The binder covers a mostly helical surface on a helix-turn-helix domain-containing helicase protein from Clostridiaceae, where aromatic and aliphatic side chains lie among charged ones.

Target sequence: MKLSTLSWQNLGDKDEHLITYLLYKEGKDVGLIAKIRRLNVEEVNRHLIRAKWEILSAGKEEKTLLERMIELDKSERKDILTAMPNNEKKELAREIYKKYFEIKHSEDKMLIIWLIGELRLKELLKLIHGDMDHPHGNVRRLACSAIGKIGDESSLDYLHKALADTKPQVRQYAAKALGNLGSKKTIQRIQNLLYNPDERDYVRRAFEEAIVKIEKKYTTG

Starting design, a 66-residue minibinder: MLTKEEQDLIAAKKFSKAFFALSEEGKFAEASELMYKYNKSQGKTDEQIKNYNDAMVSFAKALQAQ

The two are predicted to dock like this:
Amino acid sequence: MKLSTLSWQNLGDKDEHLITYLLYKEGKDVGLIAKIRRLNVEEVNRHLIRAKWEILSAGKEEKTLLERMIELDKSERKDILTAMPNNEKKELAREIYKKYFEIKHSEDKMLIIWLIGELRLKELLKLIHGDMDHPHGNVRRLACSAIGKIGDESSLDYLHKALADTKPQVRQYAAKALGNLGSKKTIQRIQNLLYNPDERDYVRRAFEEAIVKIEKKYTTG
Amino acid sequence: MLTKEEQDLIAAKKFSKAFFALSEEGKFAEASELMYKYNKSQGKTDEQIKNYNDAMVSFAKALQAQ
């Protein structure tokens, strides 16, 4: 059976997760599906994650995996990555590498940056460092997020500079990333910035949370 | 008649195809020259181009070494 033509009529006996998926596509919420299928919510979610990956992968003959992921919503992309086998993640990384300079639309560039972070593609980190100066603040914010997920020390100076970015959301995400990467030097920089009485409350909270996270690293060893 | 946006996309695709082909043949010096030529034409700084080249050549070499 081709998953590209999945229907109630072409299910097999071992397709329990596809039954769950078809109910989801009809618009039933996870709680109702759990009742119908006699499963708990965690099992329903595992079925949906598996089914989403299998259906996406079945269509790759005409479009690349990256091209199909571009067409998905953000929540769908996260589920796909959760289910994706490591060999397919390596192929996705190769596609990102091949397509990087062809991506001109800012929304697609943001997706590529997000994927580099989610896949922990340290080899491509220098590409993301270049986007820390991007004119669009959402690109810079996502760059901070991806850098934080990768967690490499070469990014520290870029993140420290981003703490003073003109866009509050970039400052917030730089602080979140530094909570994972930062040092005592980072704490001093954030403390100096906290003297600014005009800073946004949510940025101030991210700054304080980053200090707490960094301090825990030194006290728990 | 092609728009400026369409012309830029075609140039980017030609660069990417050529860079990737050279890298797969192990011709990294030639691939690096193409990277510099293309991105210099796009207004990138020497530092930006060095970072792009380092990342892309390093990744391509890693794929070959599997």

All structures and binding outcomes here are computed predictions, not measurements.

At the start, the binder's first helix lies along target Arg94, Tyr97, Lys98, Phe101 and Glu102. Its second reaches Phe101 and Lys104, and its third crosses Tyr97 and Phe101 toward Glu123, Leu124, Lys126 and Leu127.

The first candidate carries F28Y, and our model suggests that it does not affect recognition of the target. Neither ring at this second-helix position makes steady contact, so the added hydroxyl has no evident partner. The starting design stays.

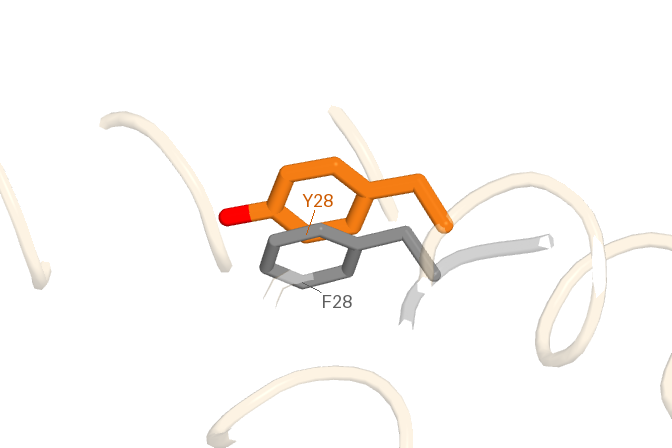
F28Y, with no target residue near enough to draw; close-ups show the old side chain in gray, the new in orange and target residues in blue. Dashes in these pictures mark polar contacts in a single prediction; the description keeps to bonds found in a majority of the models.

As a result of Q42E and F59Y together, predicted affinity increases. Binder Gln42 only grazes target Lys104, whereas Glu42 forms a salt bridge with it. On the third helix, Tyr59 keeps the ring's contacts with target Tyr97, Glu123 and Leu124 and trades Ala93 for Arg94. Binder Tyr52 also gains a hydrogen bond to the backbone of target Gly130. Neither edit can take sole credit, and both enter the best design so far.

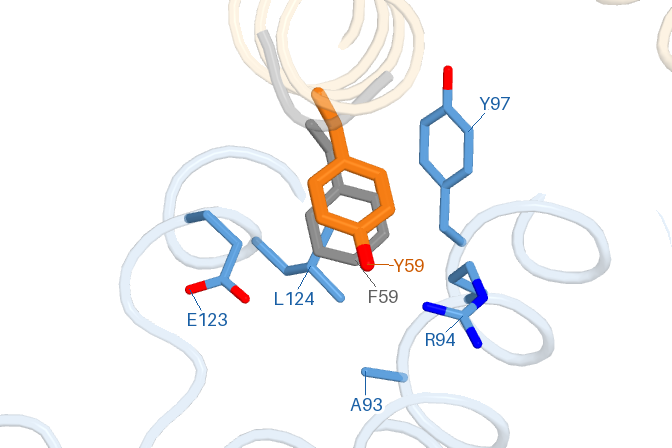
F59Y beside target Ala93, Arg94, Tyr97, Glu123 and Leu124.

With Y52E, the predicted hold on the target loosens sharply, and no reliable pose emerges. Tyr52, on the third helix, rests against target Phe101 and Leu127 while hydrogen bonding to Gly130 and Asp131. Glutamate lacks the ring and would probably bring negative charge close to Asp131. Tyr52 stays.

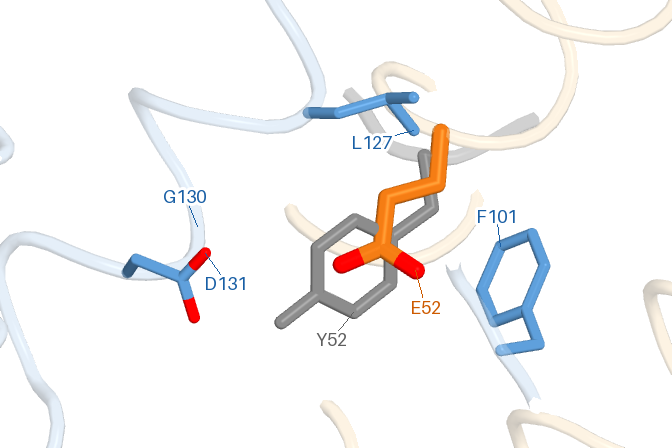
Y52E with target Phe101, Leu127, Gly130 and Asp131.

Binding after M35H is predicted to be much weaker, and the model cannot place the binder confidently. Met35 reaches from the second helix to target Phe101. A stiffer, more polar histidine probably fits that greasy contact poorly, and the edit is dropped.

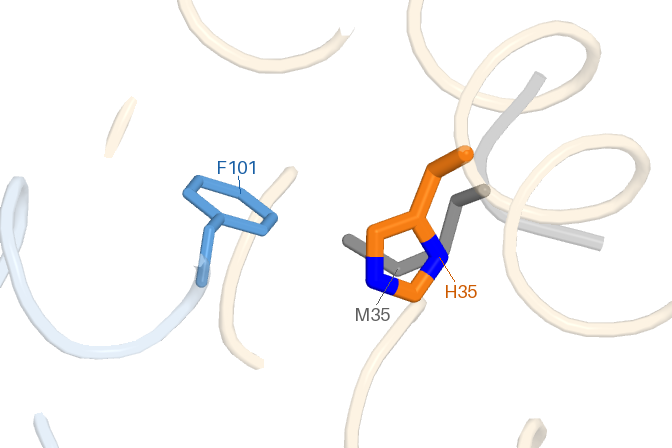
M35H beside target Phe101.

The next candidate pairs E24D with Y59F and is flagged as probably looser than the best design so far. Neither acid at binder position 24 contacts the target steadily here. Phe59 returns from target Arg94 to Ala93, and binder Tyr52 loses its hydrogen bond to Asp131. The missing hydroxyl at position 59 may matter, but the paired edit leaves that uncertain. Both are discarded.

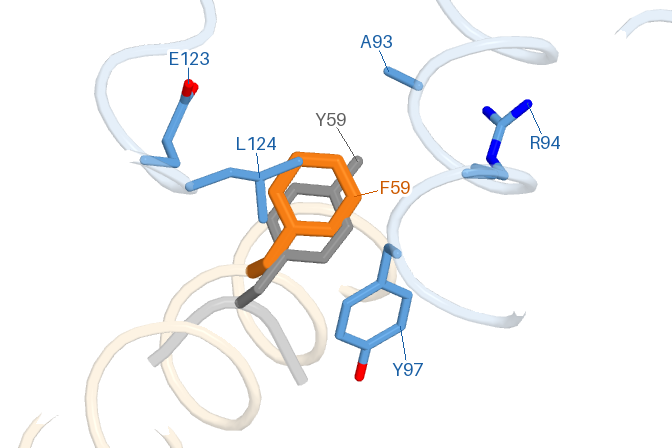
Y59F with target Ala93, Arg94, Tyr97, Glu123 and Leu124.

The modeled complex suggests that A62M tightens binding. Ala62, late in the third helix, has no steady contact, while the longer methionine lies against target Glu123. Even a charged residue offers carbon atoms to pack against, which may explain the gain. Met62 joins the best design so far.

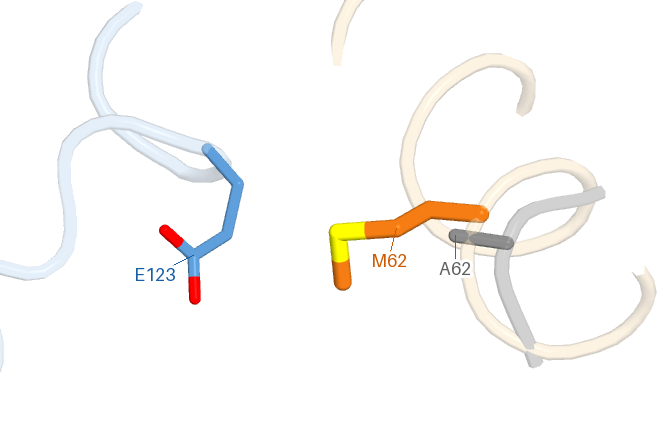
A62M beside target Glu123.

Our model suggests that M56T severely hinders recognition. From the third helix, Met56 spans target Tyr97, Phe101 and Leu127. Threonine hydrogen bonds to Tyr97 but gives up this packing, and binder Tyr52 loses its bond to Gly130. A short polar side chain apparently cannot fill the space, so Met56 stays.

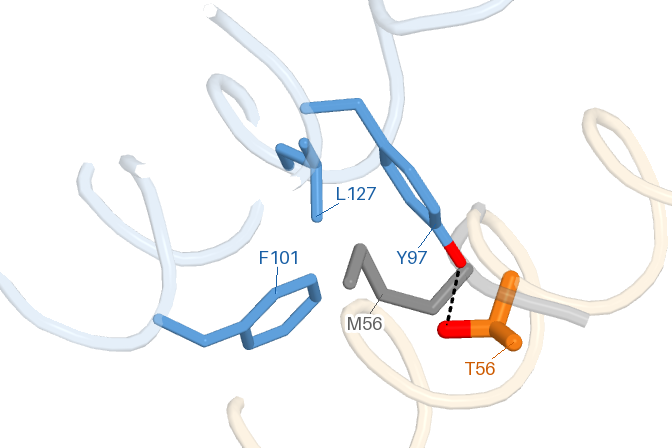
M56T with target Tyr97, Phe101 and Leu127.

As a result of L9F, predicted affinity holds about level. Leu9, on the first helix, only brushes target Glu102 and Lys104, while phenylalanine settles against Lys104 and His105. Extra contact at this polar edge seems to add little, and the edit is not kept.

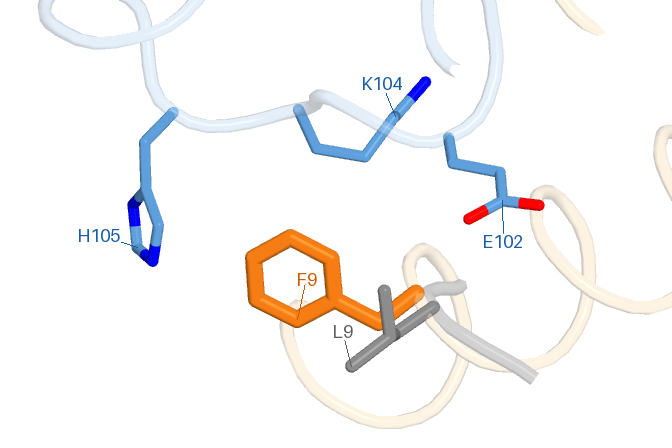
L9F near target Glu102, Lys104 and His105.

With F19I, the modeled hold loosens greatly. Phe19, on the first helix, makes only glancing contact with target Tyr97, and isoleucine makes no steady contact. Elsewhere, binder Tyr52 and Met56 lose hydrogen bonds to Gly130 and Tyr97, respectively, although other contacts appear. The ring may support the arrangement of the binder's helices, and it is retained.

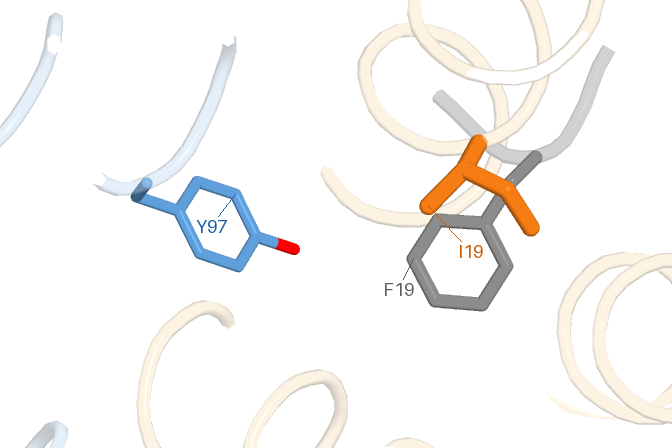
F19I near target Tyr97.

Binding after Y52I is expected to be far weaker. Isoleucine still meets target Phe101 and Leu127 but loses Gly130 and Asp131, and binder Gln48 also loses its hydrogen bond to Gly130. Taken with Y52E, this suggests that the position needs tyrosine's combination of nonpolar surface, reach and hydroxyl. The edit is dropped.

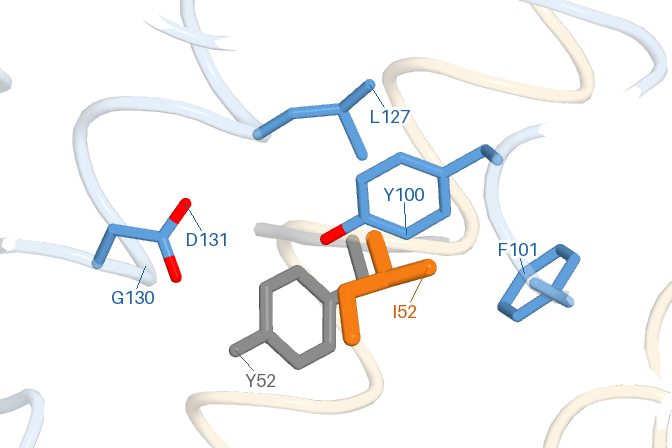
Y52I with target Tyr100, Phe101, Leu127, Gly130 and Asp131.

A candidate combining N51L and M56Y, both on the third helix, is flagged as probably much looser. Leu51 touches target Lys126, His129 and Tyr158 but cannot make asparagine's hydrogen bond to Tyr158. Tyr56 keeps only Tyr97, losing Phe101 and Leu127, and binder Tyr52 loses its hydrogen bonds. Either edit could be responsible, and neither is kept.

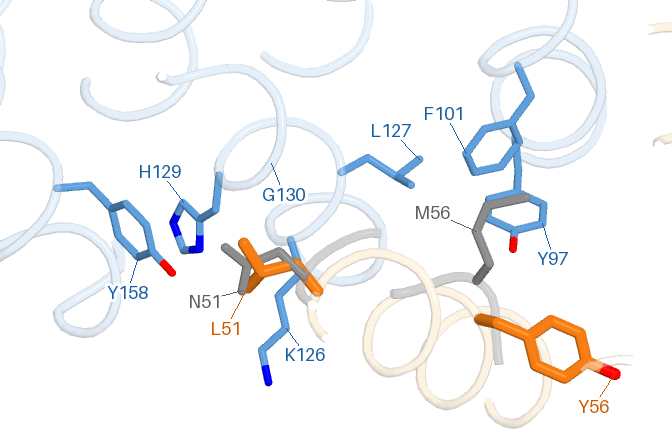
N51L and M56Y with target Tyr97, Phe101, Lys126, Leu127, His129 and Tyr158.

The modeled complex suggests that A12V with N39I greatly loosens binding, leaving no trustworthy pose. Binder Ala12 sits against target Lys104, and Asn39 skims Phe101. Both replacements branch close to the backbone and could crowd the interface or strain their helices, though their effects cannot be separated. Both are discarded.

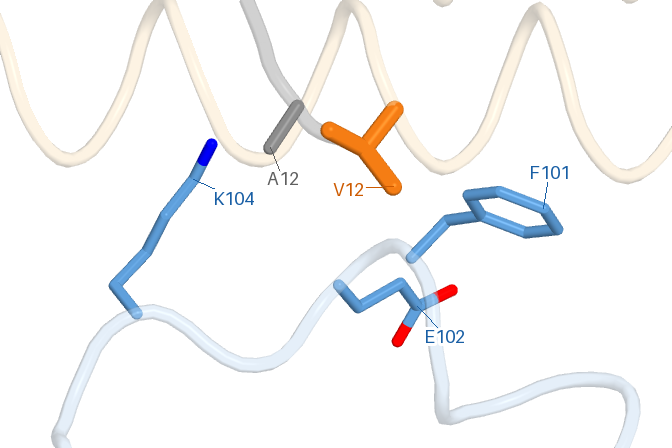
A12V near target Phe101, Glu102 and Lys104.

Our model suggests that Y59M hinders recognition. Methionine keeps target Tyr97, Glu123 and Leu124 and adds Ala93, but the pose shifts. Binder Gln48 and Tyr52 lose their hydrogen bonds to Gly130, and Asn51 loses its bond to Tyr158. Tyrosine may help seat the whole third helix, and it stays.

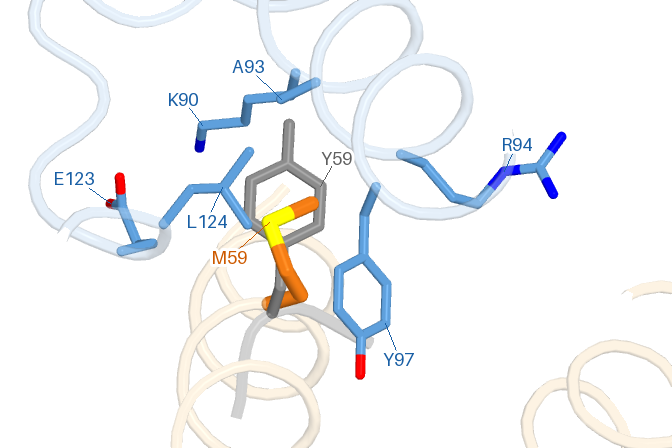
Y59M, with the old binder laid onto the new pose, near target Arg94, Tyr97, Glu123 and Leu124.

As a result of F20H, predicted affinity increases. On the first helix, histidine preserves phenylalanine's packing against target Tyr97 and Lys98 and adds hydrogen bonds to Tyr97 and the Lys98 backbone. Binder Met56 loses its backbone bond to Tyr97, but a ring that both packs and bonds appears worth the trade. His20 enters the best design so far.

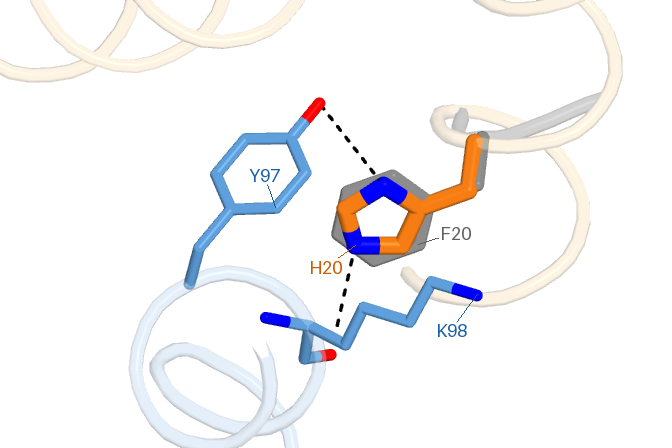
F20H beside target Tyr97 and Lys98.

With F19L, the predicted hold loosens sharply. Leucine gains contact with target Phe101, as do binder Ser16 and His20. However, binder Lys13 and Ser16 lose their polar links to Glu102, and Tyr52 again loses its bond to Gly130. Both aliphatic replacements disturb distant contacts, consistent with a supporting role for Phe19, which stays.

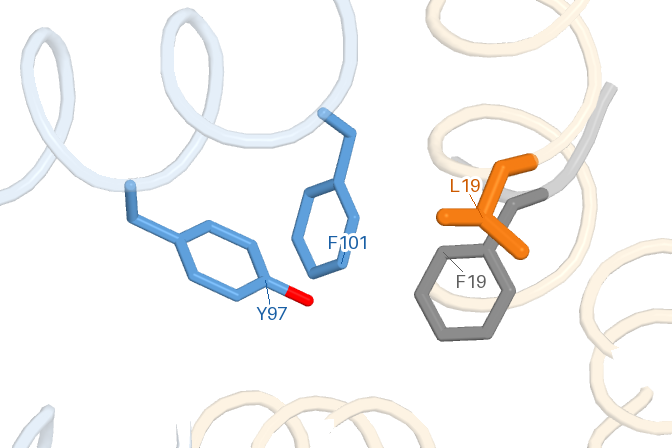
F19L near target Tyr97 and Phe101.

Binding after Q48F is predicted to be much weaker, with no dependable pose. Gln48, on the third helix, lies against target Gly130 and hydrogen bonds to its backbone. Phenylalanine cannot supply that bond and may be too bulky there, so it is not kept.

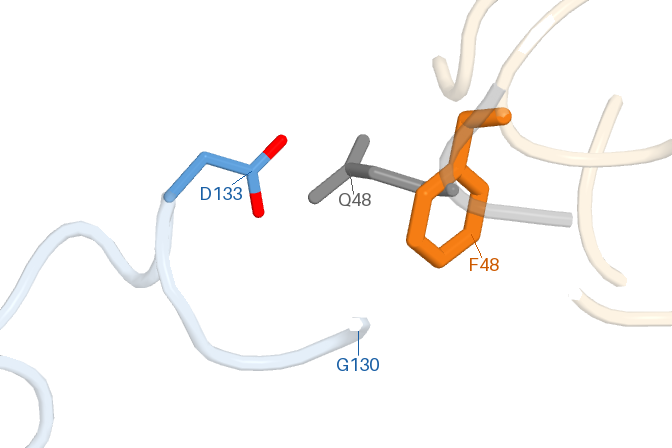
Q48F near target Gly130 and Asp133.

The candidate with S16P is flagged as probably far looser, and it too lacks a reliable pose. Ser16 hydrogen bonds to target Glu102 and the Lys98 backbone. Proline has no hydroxyl for these bonds and is likely to distort the first helix. Ser16 stays.

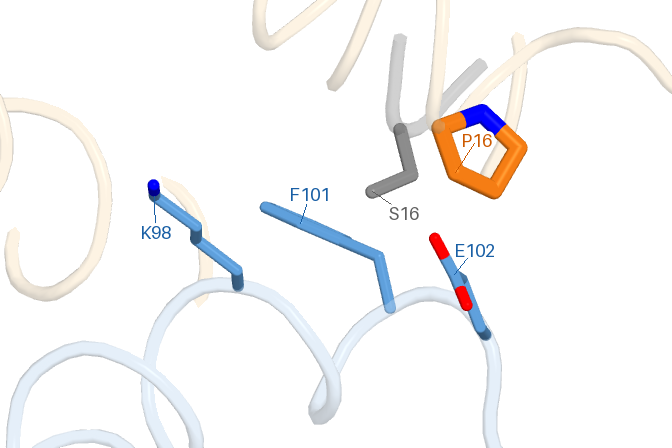
S16P with target Lys98, Phe101 and Glu102.

The best design overall carries F20H, Q42E, F59Y and A62M. It has a confidently modeled interface and is predicted to bind far better than the start, although Met62 no longer shows steady target contact in this model.

Final design: MLTKEEQDLIAAKKFSKAFHALSEEGKFAEASELMYKYNKSEGKTDEQIKNYNDAMVSYAKMLQAQ

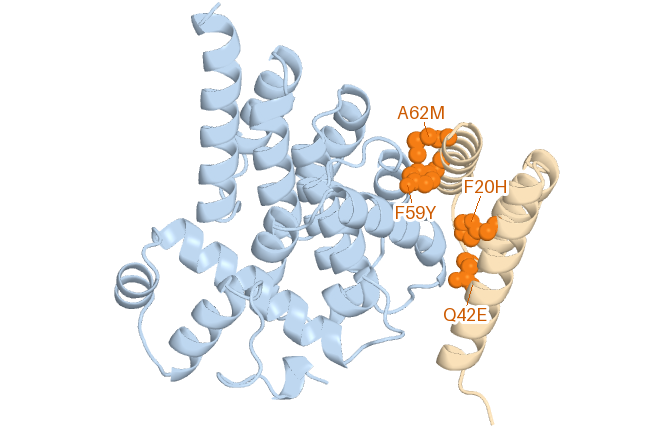
The final complex, with the target pale blue, the binder pale orange and side chains that differ from the start as orange spheres.

For this target, the predictions favor nonpolar packing over Tyr97, Phe101 and Leu127, surrounded by well-placed polar groups. Flexible methionines at binder positions 35 and 56 suit that center. Tyrosine at 52 links it to target Gly130 and Asp131, while tyrosine at 59 covers Tyr97, Glu123 and Leu124. Phenylalanine is preferred at 19 despite its scant direct contact.

Around the center, the predictions favor a hydrogen-bonding ring at binder position 20, serine at 16 facing target Glu102, and glutamine at 48 facing Gly130. Methionine is preferred to alanine at 62. Glutamate at 42 complements target Lys104, though it was tested only alongside F59Y.

The models argue against shortening Met56, putting histidine at 35, replacing the rings at 19, 52 and 59 with the nonaromatic residues tried, or introducing proline at 16 or phenylalanine at 48. A new contact alone is no sign of progress, especially when the hydrogen bonds to target Gly130 disappear with it.